# Swapping side chains on a minibinder for an MmcB-related protein

The target is the DNA repair protein MmcB-related protein from Alphaproteobacteria.

Target sequence: MPADKAAILERMENNLDLSPVDLAELSGCGPCRPEATLAICRGTARFLRSLNLACVLEFPLPSGRRADIAALGPKGEFWIIEVKSSLEDFRVDRKWQEYRQHCDRLFFSVAIEFPQEVLPPDAGLVVADAYGGQLLRPAPEHRLSAHTRKALTLRFARLAAARCHASIDPPAFAP

Starting binder: GAEEMLRRVDELVEEAKNPENREEVMKRLRALLVDWYQASKKGVPGAAEVVEKLKAAIAEVPAL

In silico complex, binder last:
């Protein structure tokens, strides 16, 4: 992870406000992930949009962790979707359960080649490709408190606005 | 079997030429891919070809 991203994540962990430059840095530094992982993210986001959810990728949480996809519904539904590109990717993540504190529903999203049987049965499951996705297992609901929902929704909105602004007014750099 | 499934995939792609059917066809194609991928891992004859045809159809239908 670039040093600038690490510093931004540390400030978030310490509950410090992110500046527009910090938010733009997070949005401008896409994940250094395999192309297959990016395809799954694209298809997953398309699937979520078909359910009337807005998506933000690489969503920073107050804990300092980053969710692969956060999705926000019209009534304030807040979902986290973790993309797992390989068995090893899943096996080394010993803290995925912590995401439940920051969402109403937690899903894993995987390509067809992923061994689905190793995923926890008490999270939702999506299978995705570059063109969309499909729900294979619904997620149990673990409703956010009103306070946590408001905080996550504001964070979502501010991050999305910063990324939108950065796309039309990016930081000026000479090559 | 596998030969019948290959024909069924062609039929699903044909159904998807009607835009009203595309979302449902895509759901069915993905569900079949899940099942046939497991069959191909178990060495079921013809399953690998079915998997490749299903992947091709999933790429084709959105472009119709």
């Amino acid at each position: 992870m670039p040093a600038d991203k690490a510093a931004i994540l540390e400030r978030m962990e310490n509950n410090l406000d992110l500046s527009p430059v910090d938010l733009a840095e997070l949005s401008g530094c896409g994940p250094c992930r395999p192309e297959a992982t990016l395809a799954i993210c694209r298809g997953t986001a398309r699937f979520l949009r078909s359910l009337n959810l807005a998506c933000v990728l690489e969503f920073p949480l107050p804990s300092g962790r980053r969710a692969d996809i956060a999705a926000l519904g019209p009534k304030g539904e807040f979902w986290i979707i973790e993309v797992k590109s390989s068995l090893e990717d899943f096996r080394v993540d010993r803290k995925w359960q912590e995401y439940r504190q920051h969402c109403d529903r937690l899903f894993f999203s995987v390509a067809i080649e992923f061994p689905q049987e190793v995923l926890p049965p008490d999270a939702g499951l999506v299978v995705a490709d570059a063109y969309g996705g499909q729900l294979l297992r619904p997620a149990p609901e673990h409703r956010l408190s009103a306070h946590t929902r408001k905080a996550l929704t504001l964070r979502f909105a501010r991050l999305a606005a910063a990324r939108c602004h950065a796309s039309i007014d990016p930081p000026a750099f000479a090559p | 079997g596998a030969e019948e499934m290959l024909r069924r995939v062609d039929e699903l792609v044909e159904e998807a030429k009607n835009p009203e059917n595309r979302e449902e066809v895509m759901k069915r194609l993905r569900a079949l891919l899940v099942d046939w991928y497991q069959a191909s891992k178990k060495g079921v004859p013809g399953a690998a070809e079915v998997v490749e045809k299903l992947k091709a159809a999933i790429a084709e239908v959105p472009a119709l």

All structures and binding outcomes here come from computation, not measurement.

## Ala31Tyr

What does Ala31Tyr, in helix 2, do for the starting binder?

Prediction: The mutant is predicted to bind better and becomes the current lead. Alanine only grazes target Gln134, whereas tyrosine rests against it and forms a hydrogen bond. The longer reach and added polar contact probably account for the gain.

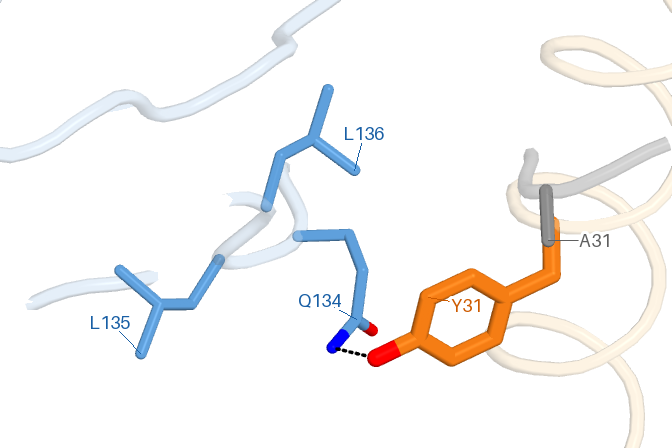
Ala31Tyr near target Gln134 and Leu136, with the old side chain gray, the new one orange and target residues blue. Each close-up shows one of several predicted models, with close polar atoms joined by dashes; a bond that most other predictions lack is treated as absent in the text.

## Leu33Tyr/Tyr37Lys

What happens when Leu33Tyr/Tyr37Lys is added further along helix 2?

Prediction: Predicted affinity is higher, and both swaps join the current lead. Binder Tyr33 keeps leucine's contact with target Ile112, reaches Leu136 and hydrogen-bonds to Gln116. Binder position 37 trades packing against target Ile112 and Glu113 for another hydrogen bond to Gln116.

The binder also shifts: its Arg22 and Glu23 meet target Tyr131, and its Met26 meets target Asp129. Binder Tyr31 leaves target Gln134, and binder Lys55 loses a salt bridge to target Glu113. The gain belongs to the pair of swaps together.

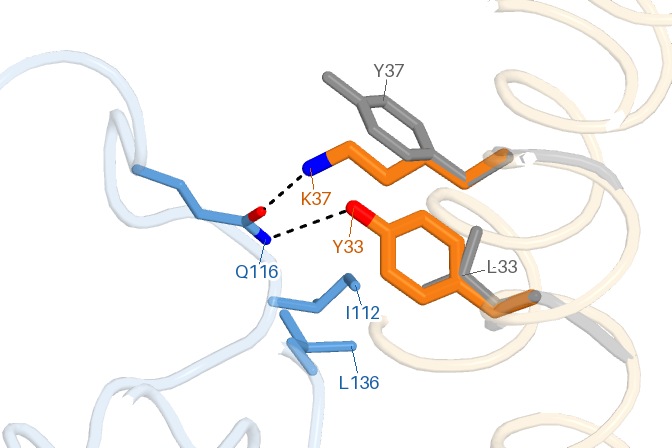
Leu33Tyr/Tyr37Lys near target Ile112, Gln116 and Leu136, with the old binder overlaid on the new pose.

## Glu23Leu/Met26Tyr

How does Glu23Leu/Met26Tyr, early in helix 2, fare?

Prediction: The pair is predicted to destabilize the complex greatly. In the current lead, both positions touch target Tyr131, and binder Met26 also touches target Asp129. The mutant cannot be placed reliably. Losing a charge or replacing flexible methionine with a bulky ring could be responsible.

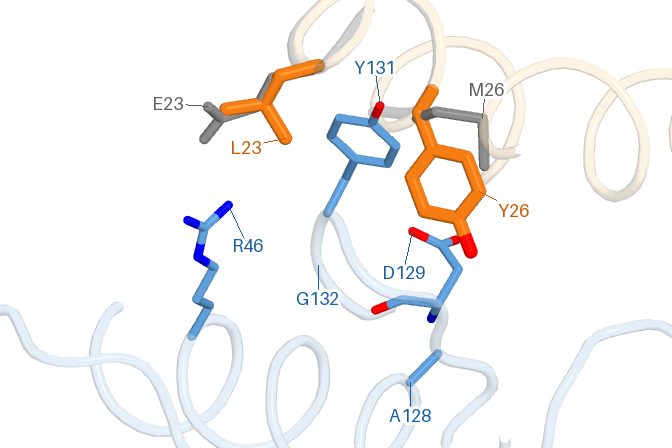
Glu23Leu/Met26Tyr overlaid on the earlier pose, near target Arg46, Asp129 and Tyr131.

## Arg22Glu/Met26Gln

What about polar replacements in that stretch, Arg22Glu/Met26Gln?

Prediction: This mutant is predicted to bind far worse. Both original residues lie against target Tyr131, and no dependable pose shows what replaces those contacts. Reversing a charge near acidic target Asp129 may hurt, as may losing methionine's hydrophobic surface.

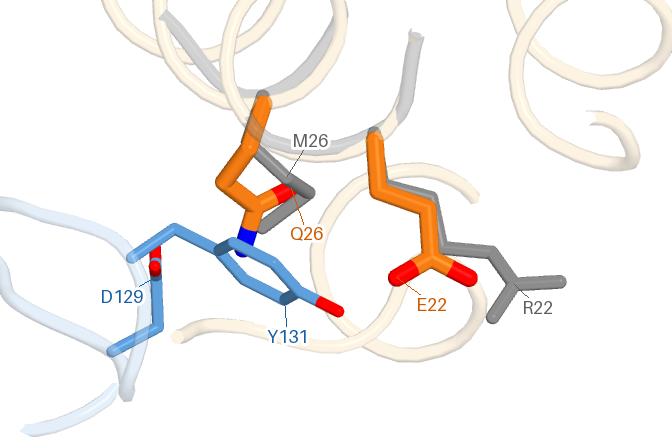
Arg22Glu/Met26Gln overlaid on the earlier pose, near target Asp129 and Tyr131.

## Pro62Tyr

How does the end of helix 3 respond to Pro62Tyr?

Prediction: Predicted affinity is much lower. Proline sits against target Tyr131, and tyrosine extends that contact to Asp129 and Ala130. Elsewhere, binder Tyr33 loses target Leu136, while binder Lys37 touches Leu136 and gives up its hydrogen bond to target Gln116. The extra local packing seems to come at the expense of helix 2.

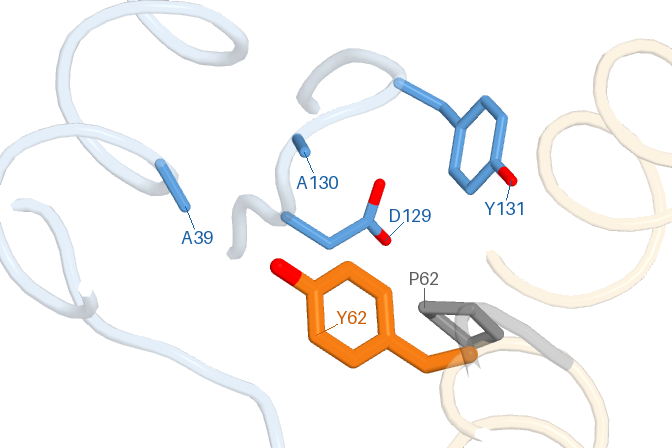
Pro62Tyr beside target Asp129, Ala130 and Tyr131.

## Tyr31Arg

What follows from a second swap at binder position 31, Tyr31Arg?

Prediction: The swap is predicted to stabilize the complex and is carried into the current lead. Since the binder shifted, its Tyr31 has had no steady partner, and arginine only brushes target Gln134. The contacts do not explain the gain.

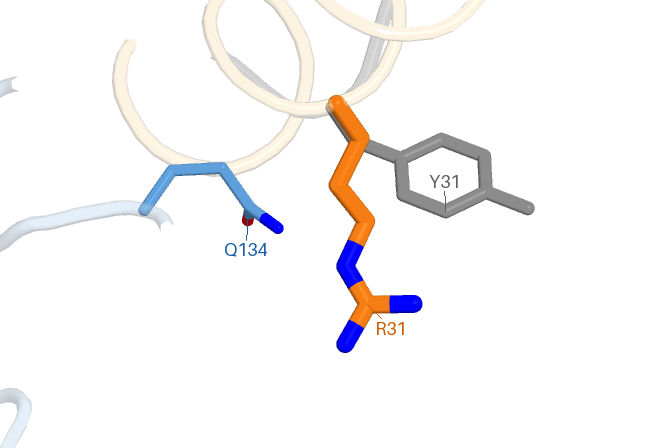
Tyr31Arg beside target Gln134.

## Lys37Tyr

What if Lys37Tyr restores the starting residue at this helix 2 position?

Prediction: The mutant is predicted to bind worse. The hydrogen bond to target Gln116 gives way to packing against Leu136. Binder Val34 also reaches target Leu136, while binder Ala59 loses target Glu113. This isolates half of the earlier double swap and suggests that, with binder Tyr33 present, lysine's polar contact is worth more than a second ring.

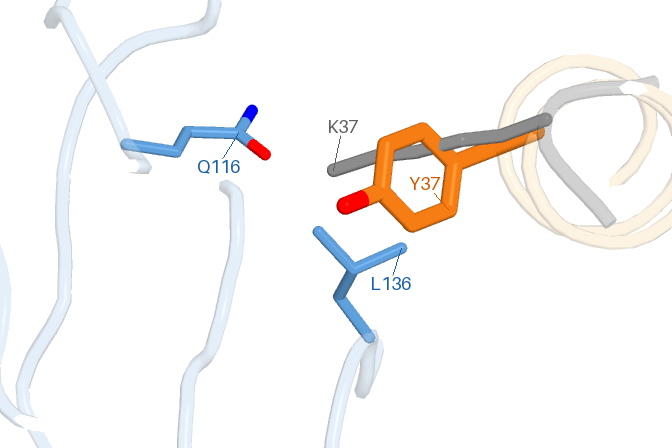
Lys37Tyr beside target Gln116 and Leu136.

## Tyr33Ala/Val34Ser

What is the effect of smaller side chains in mid-helix 2, Tyr33Ala/Val34Ser?

Prediction: Predicted affinity falls sharply, and the binder's placement becomes uncertain. Alanine lacks the ring that covers target Ile112 and Leu136 and the hydroxyl that can bond to Gln116. Serine offers target Gln134 less packing surface than valine. Either loss could contribute.

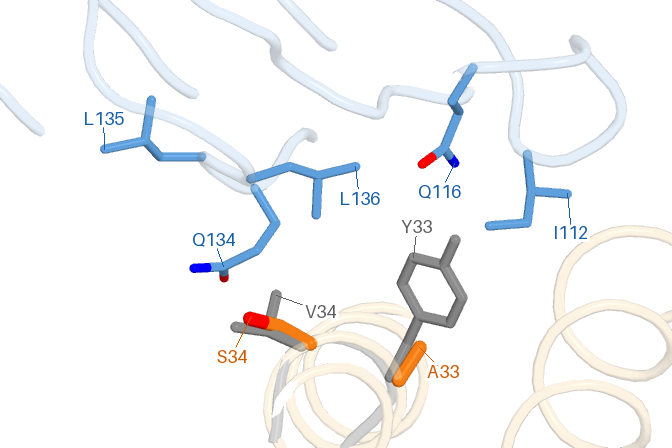
Tyr33Ala/Val34Ser overlaid on the earlier pose, near target Ile112, Gln116, Gln134 and Leu136.

## Arg30Tyr

What does an aromatic swap in helix 2, Arg30Tyr, do?

Prediction: It is predicted to destabilize the complex severely. Binder Arg30 forms a salt bridge with target Asp129 and lies across Gly132, Gly133 and Gln134, where the glycines leave the strand open to close approach. The mutant has no trustworthy pose, plausibly because tyrosine supplies neither the charge nor the flexible reach.

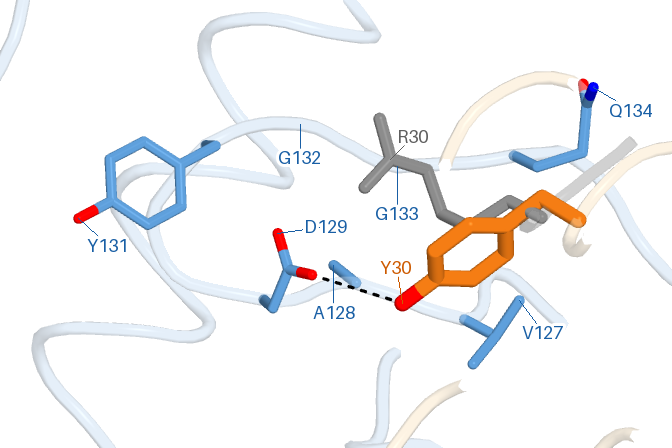
Arg30Tyr near target Asp129, Gly132, Gly133 and Gln134.

## Arg30Glu

And a charge reversal at the same position, Arg30Glu?

Prediction: This mutant is predicted to bind much worse, with no clear bound arrangement. Glutamate cannot replace arginine's salt bridge to target Asp129, and the two acids would probably repel each other.

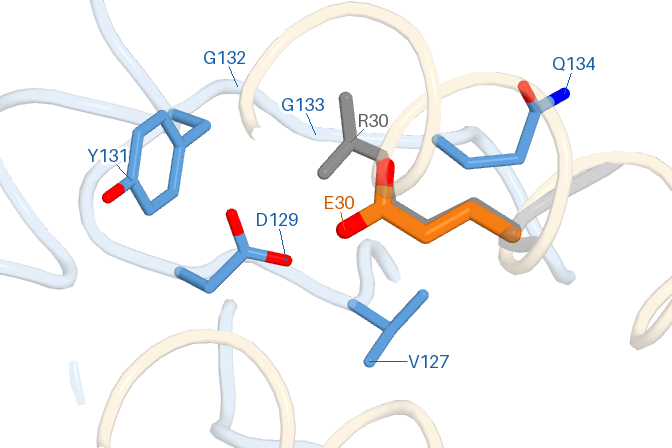
Arg30Glu overlaid on the earlier pose, near target Asp129, Gly132 and Gly133.

## Ala59Pro

How does helix 3 take Ala59Pro?

Prediction: Predicted affinity is far lower. Alanine touches target Glu113, but the proline mutant cannot be positioned with confidence. Proline lacks the backbone amide hydrogen used in helical bonding, so it may distort this part of the binding face.

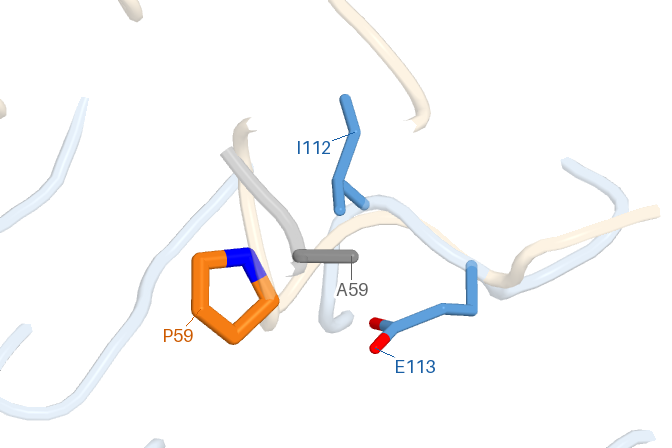
Ala59Pro overlaid on the earlier pose, near target Ile112 and Glu113.

## Arg31Leu/Lys55Arg

What comes of Arg31Leu/Lys55Arg, which spans helices 2 and 3?

Prediction: Predicted affinity is about the same, so the current lead stays. Binder Leu31 makes fuller contact with target Gln134 than arginine does. Binder Arg55 keeps lysine's packing against target Ile112 and adds a hydrogen bond to its backbone. These contacts bring no clear net benefit, though opposing effects could be cancelling.

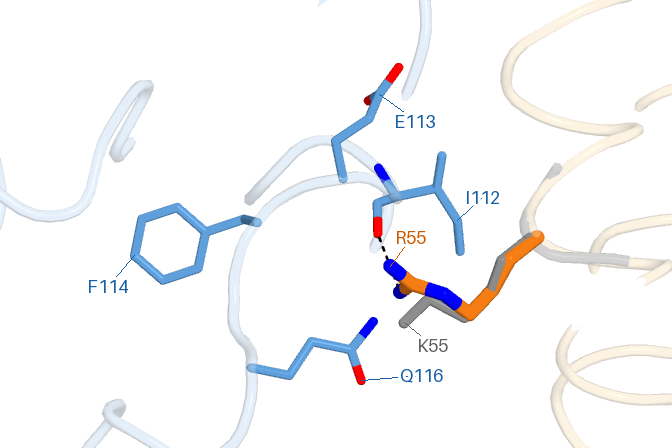
The Lys55Arg swap near target Ile112, Glu113 and Phe114.

## Ile58Leu/Pro62Ile

How do two hydrophobic swaps in helix 3, Ile58Leu/Pro62Ile, compare with the current lead?

Prediction: The mutant is predicted to bind far worse. Binder position 58 still touches target Ile112, but position 62 moves from target Tyr131 to Asp129. The binder shifts, its Tyr33 losing target Leu136 and its Ala59 losing target Glu113. As with Pro62Tyr, replacing proline may unsettle the wider fit, although the swap at 58 could share the blame.

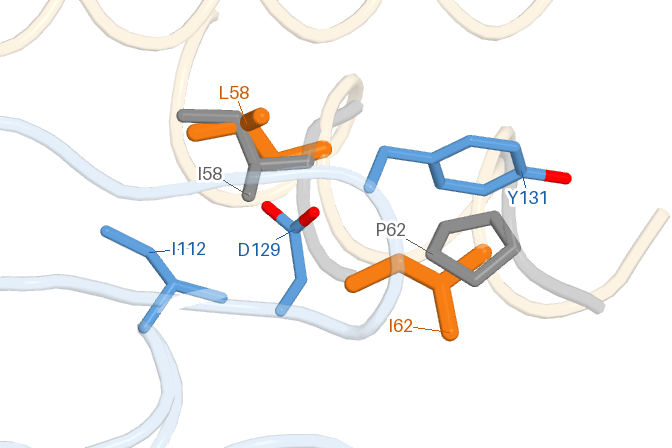
Ile58Leu/Pro62Ile near target Ile112, Asp129 and Tyr131.

## Val34Leu

What difference does one more carbon make in helix 2, with Val34Leu?

Prediction: Predicted affinity is lower. Leucine retains valine's contact with target Gln134 and adds Leu136, so the contacts leave the decline unexplained.

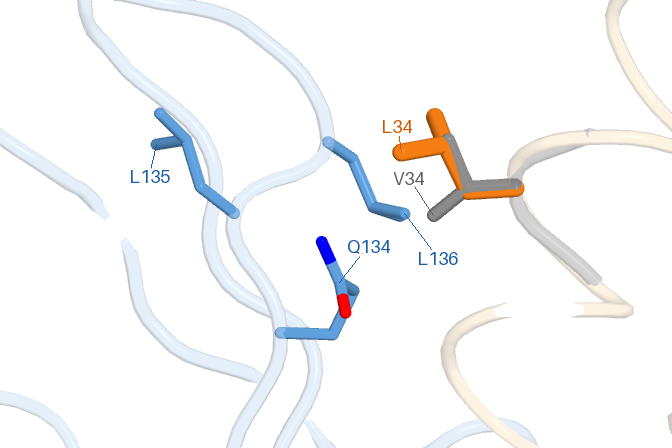
Val34Leu beside target Gln134, Leu135 and Leu136.

## Arg30His

How does histidine compare with arginine in Arg30His?

Prediction: The swap is predicted to destabilize the complex strongly, and no reliable pose emerges. Histidine is shorter and mostly uncharged at neutral pH, so it probably cannot sustain the salt bridge to target Asp129.

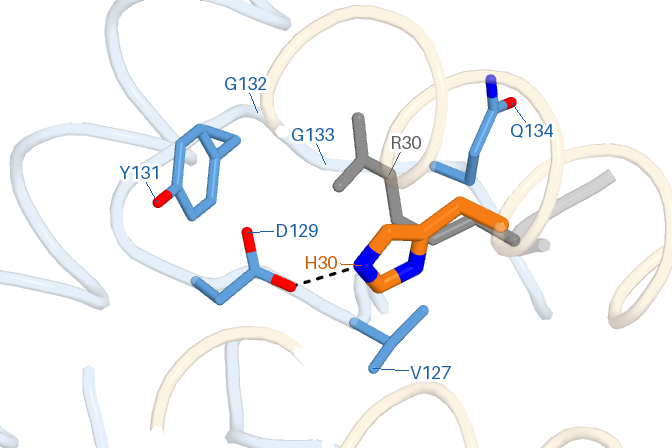
Arg30His near target Asp129, Gly132, Gly133 and Gln134.

## Arg30Gly

What happens when Arg30Gly removes that side chain?

Prediction: The mutant is predicted to bind far worse, and its position is unresolved. Glycine has nothing to pair with target Asp129 or lay along the strand, and it may loosen the helix. Large losses with four very different replacements suggest a need for arginine's combination of charge and length.

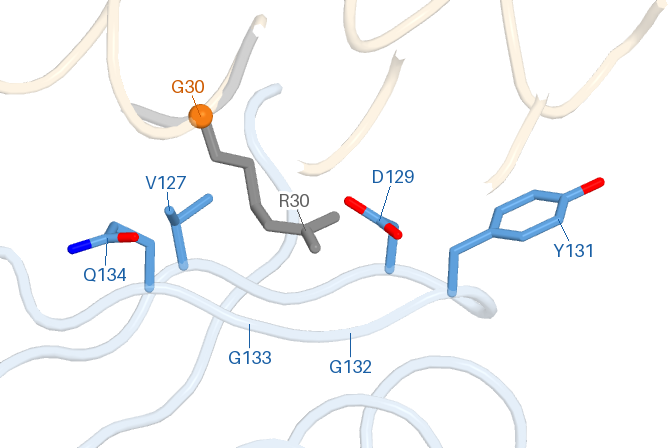
Arg30Gly overlaid on the earlier pose, near target Asp129, Gly132 and Gly133.

## Val34Leu/Ile58Thr

What results from changing both contacting helices with Val34Leu/Ile58Thr?

Prediction: Predicted affinity is much lower. Binder position 34 moves from target Gln134 to Leu136, while binder Thr58 still touches target Ile112. Binder Arg30 exchanges target Gln134 for Ile112, binder Ala59 loses target Glu113, and binder Glu23 gains a salt bridge with target Arg46. The drop exceeds that of Val34Leu alone, suggesting that small, polar threonine suits hydrophobic Ile112 poorly, at least in this pairing.

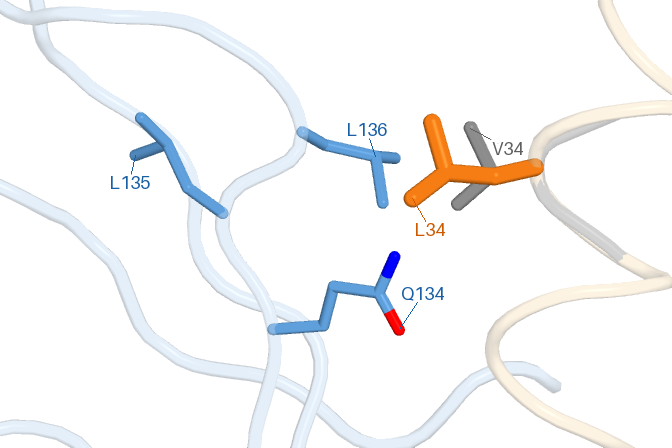
The Val34Leu swap near target Gln134 and Leu136, with the old binder overlaid on the new pose.

## Ala31Arg/Leu33Tyr/Tyr37Lys

The best design is the lead reached with Tyr31Arg. It differs from the start by Ala31Arg/Leu33Tyr/Tyr37Lys, has a confidently modelled interface and is predicted to bind far better than the starting binder.

Final binder: GAEEMLRRVDELVEEAKNPENREEVMKRLRRLYVDWKQASKKGVPGAAEVVEKLKAAIAEVPAL

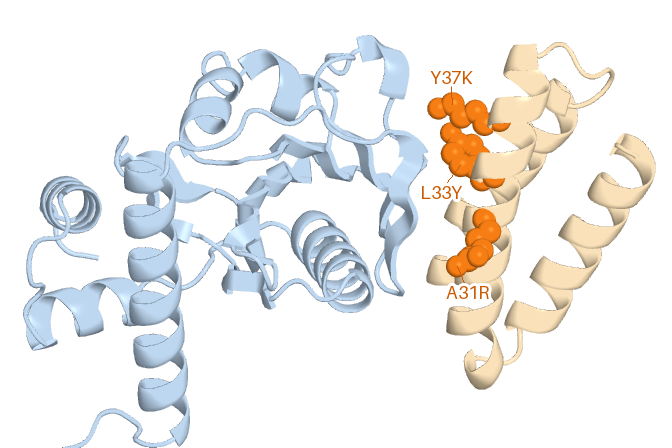
The final complex, with the target pale blue, the binder pale orange and the Ala31Arg/Leu33Tyr/Tyr37Lys side chains as orange spheres.

## What this target wants from a binder

On binder helix 2, the predictions favor a long, positive arginine at 30 to pair with target Asp129. They favor tyrosine at 33 to cover target Ile112 and Leu136, and lysine at 37, with both hydrogen-bonding to target Gln116. Compact valine suits binder position 34. Position 31 lies at the margin, where arginine outperforms tyrosine.

The predictions also favor keeping binder Arg22, Glu23, Met26 and Pro62 around target Tyr131, hydrophobic binder Ile58 against target Ile112, and helix-friendly alanine at binder position 59. The evidence for positions 22, 23, 26 and 58 comes only from paired swaps.

They disfavor replacing binder Arg30 or Pro62, putting proline at 59, shrinking 33 and 34 together, or using leucine at 34. Added contacts do not reliably raise predicted affinity, so judge each swap by what happens across the whole interface.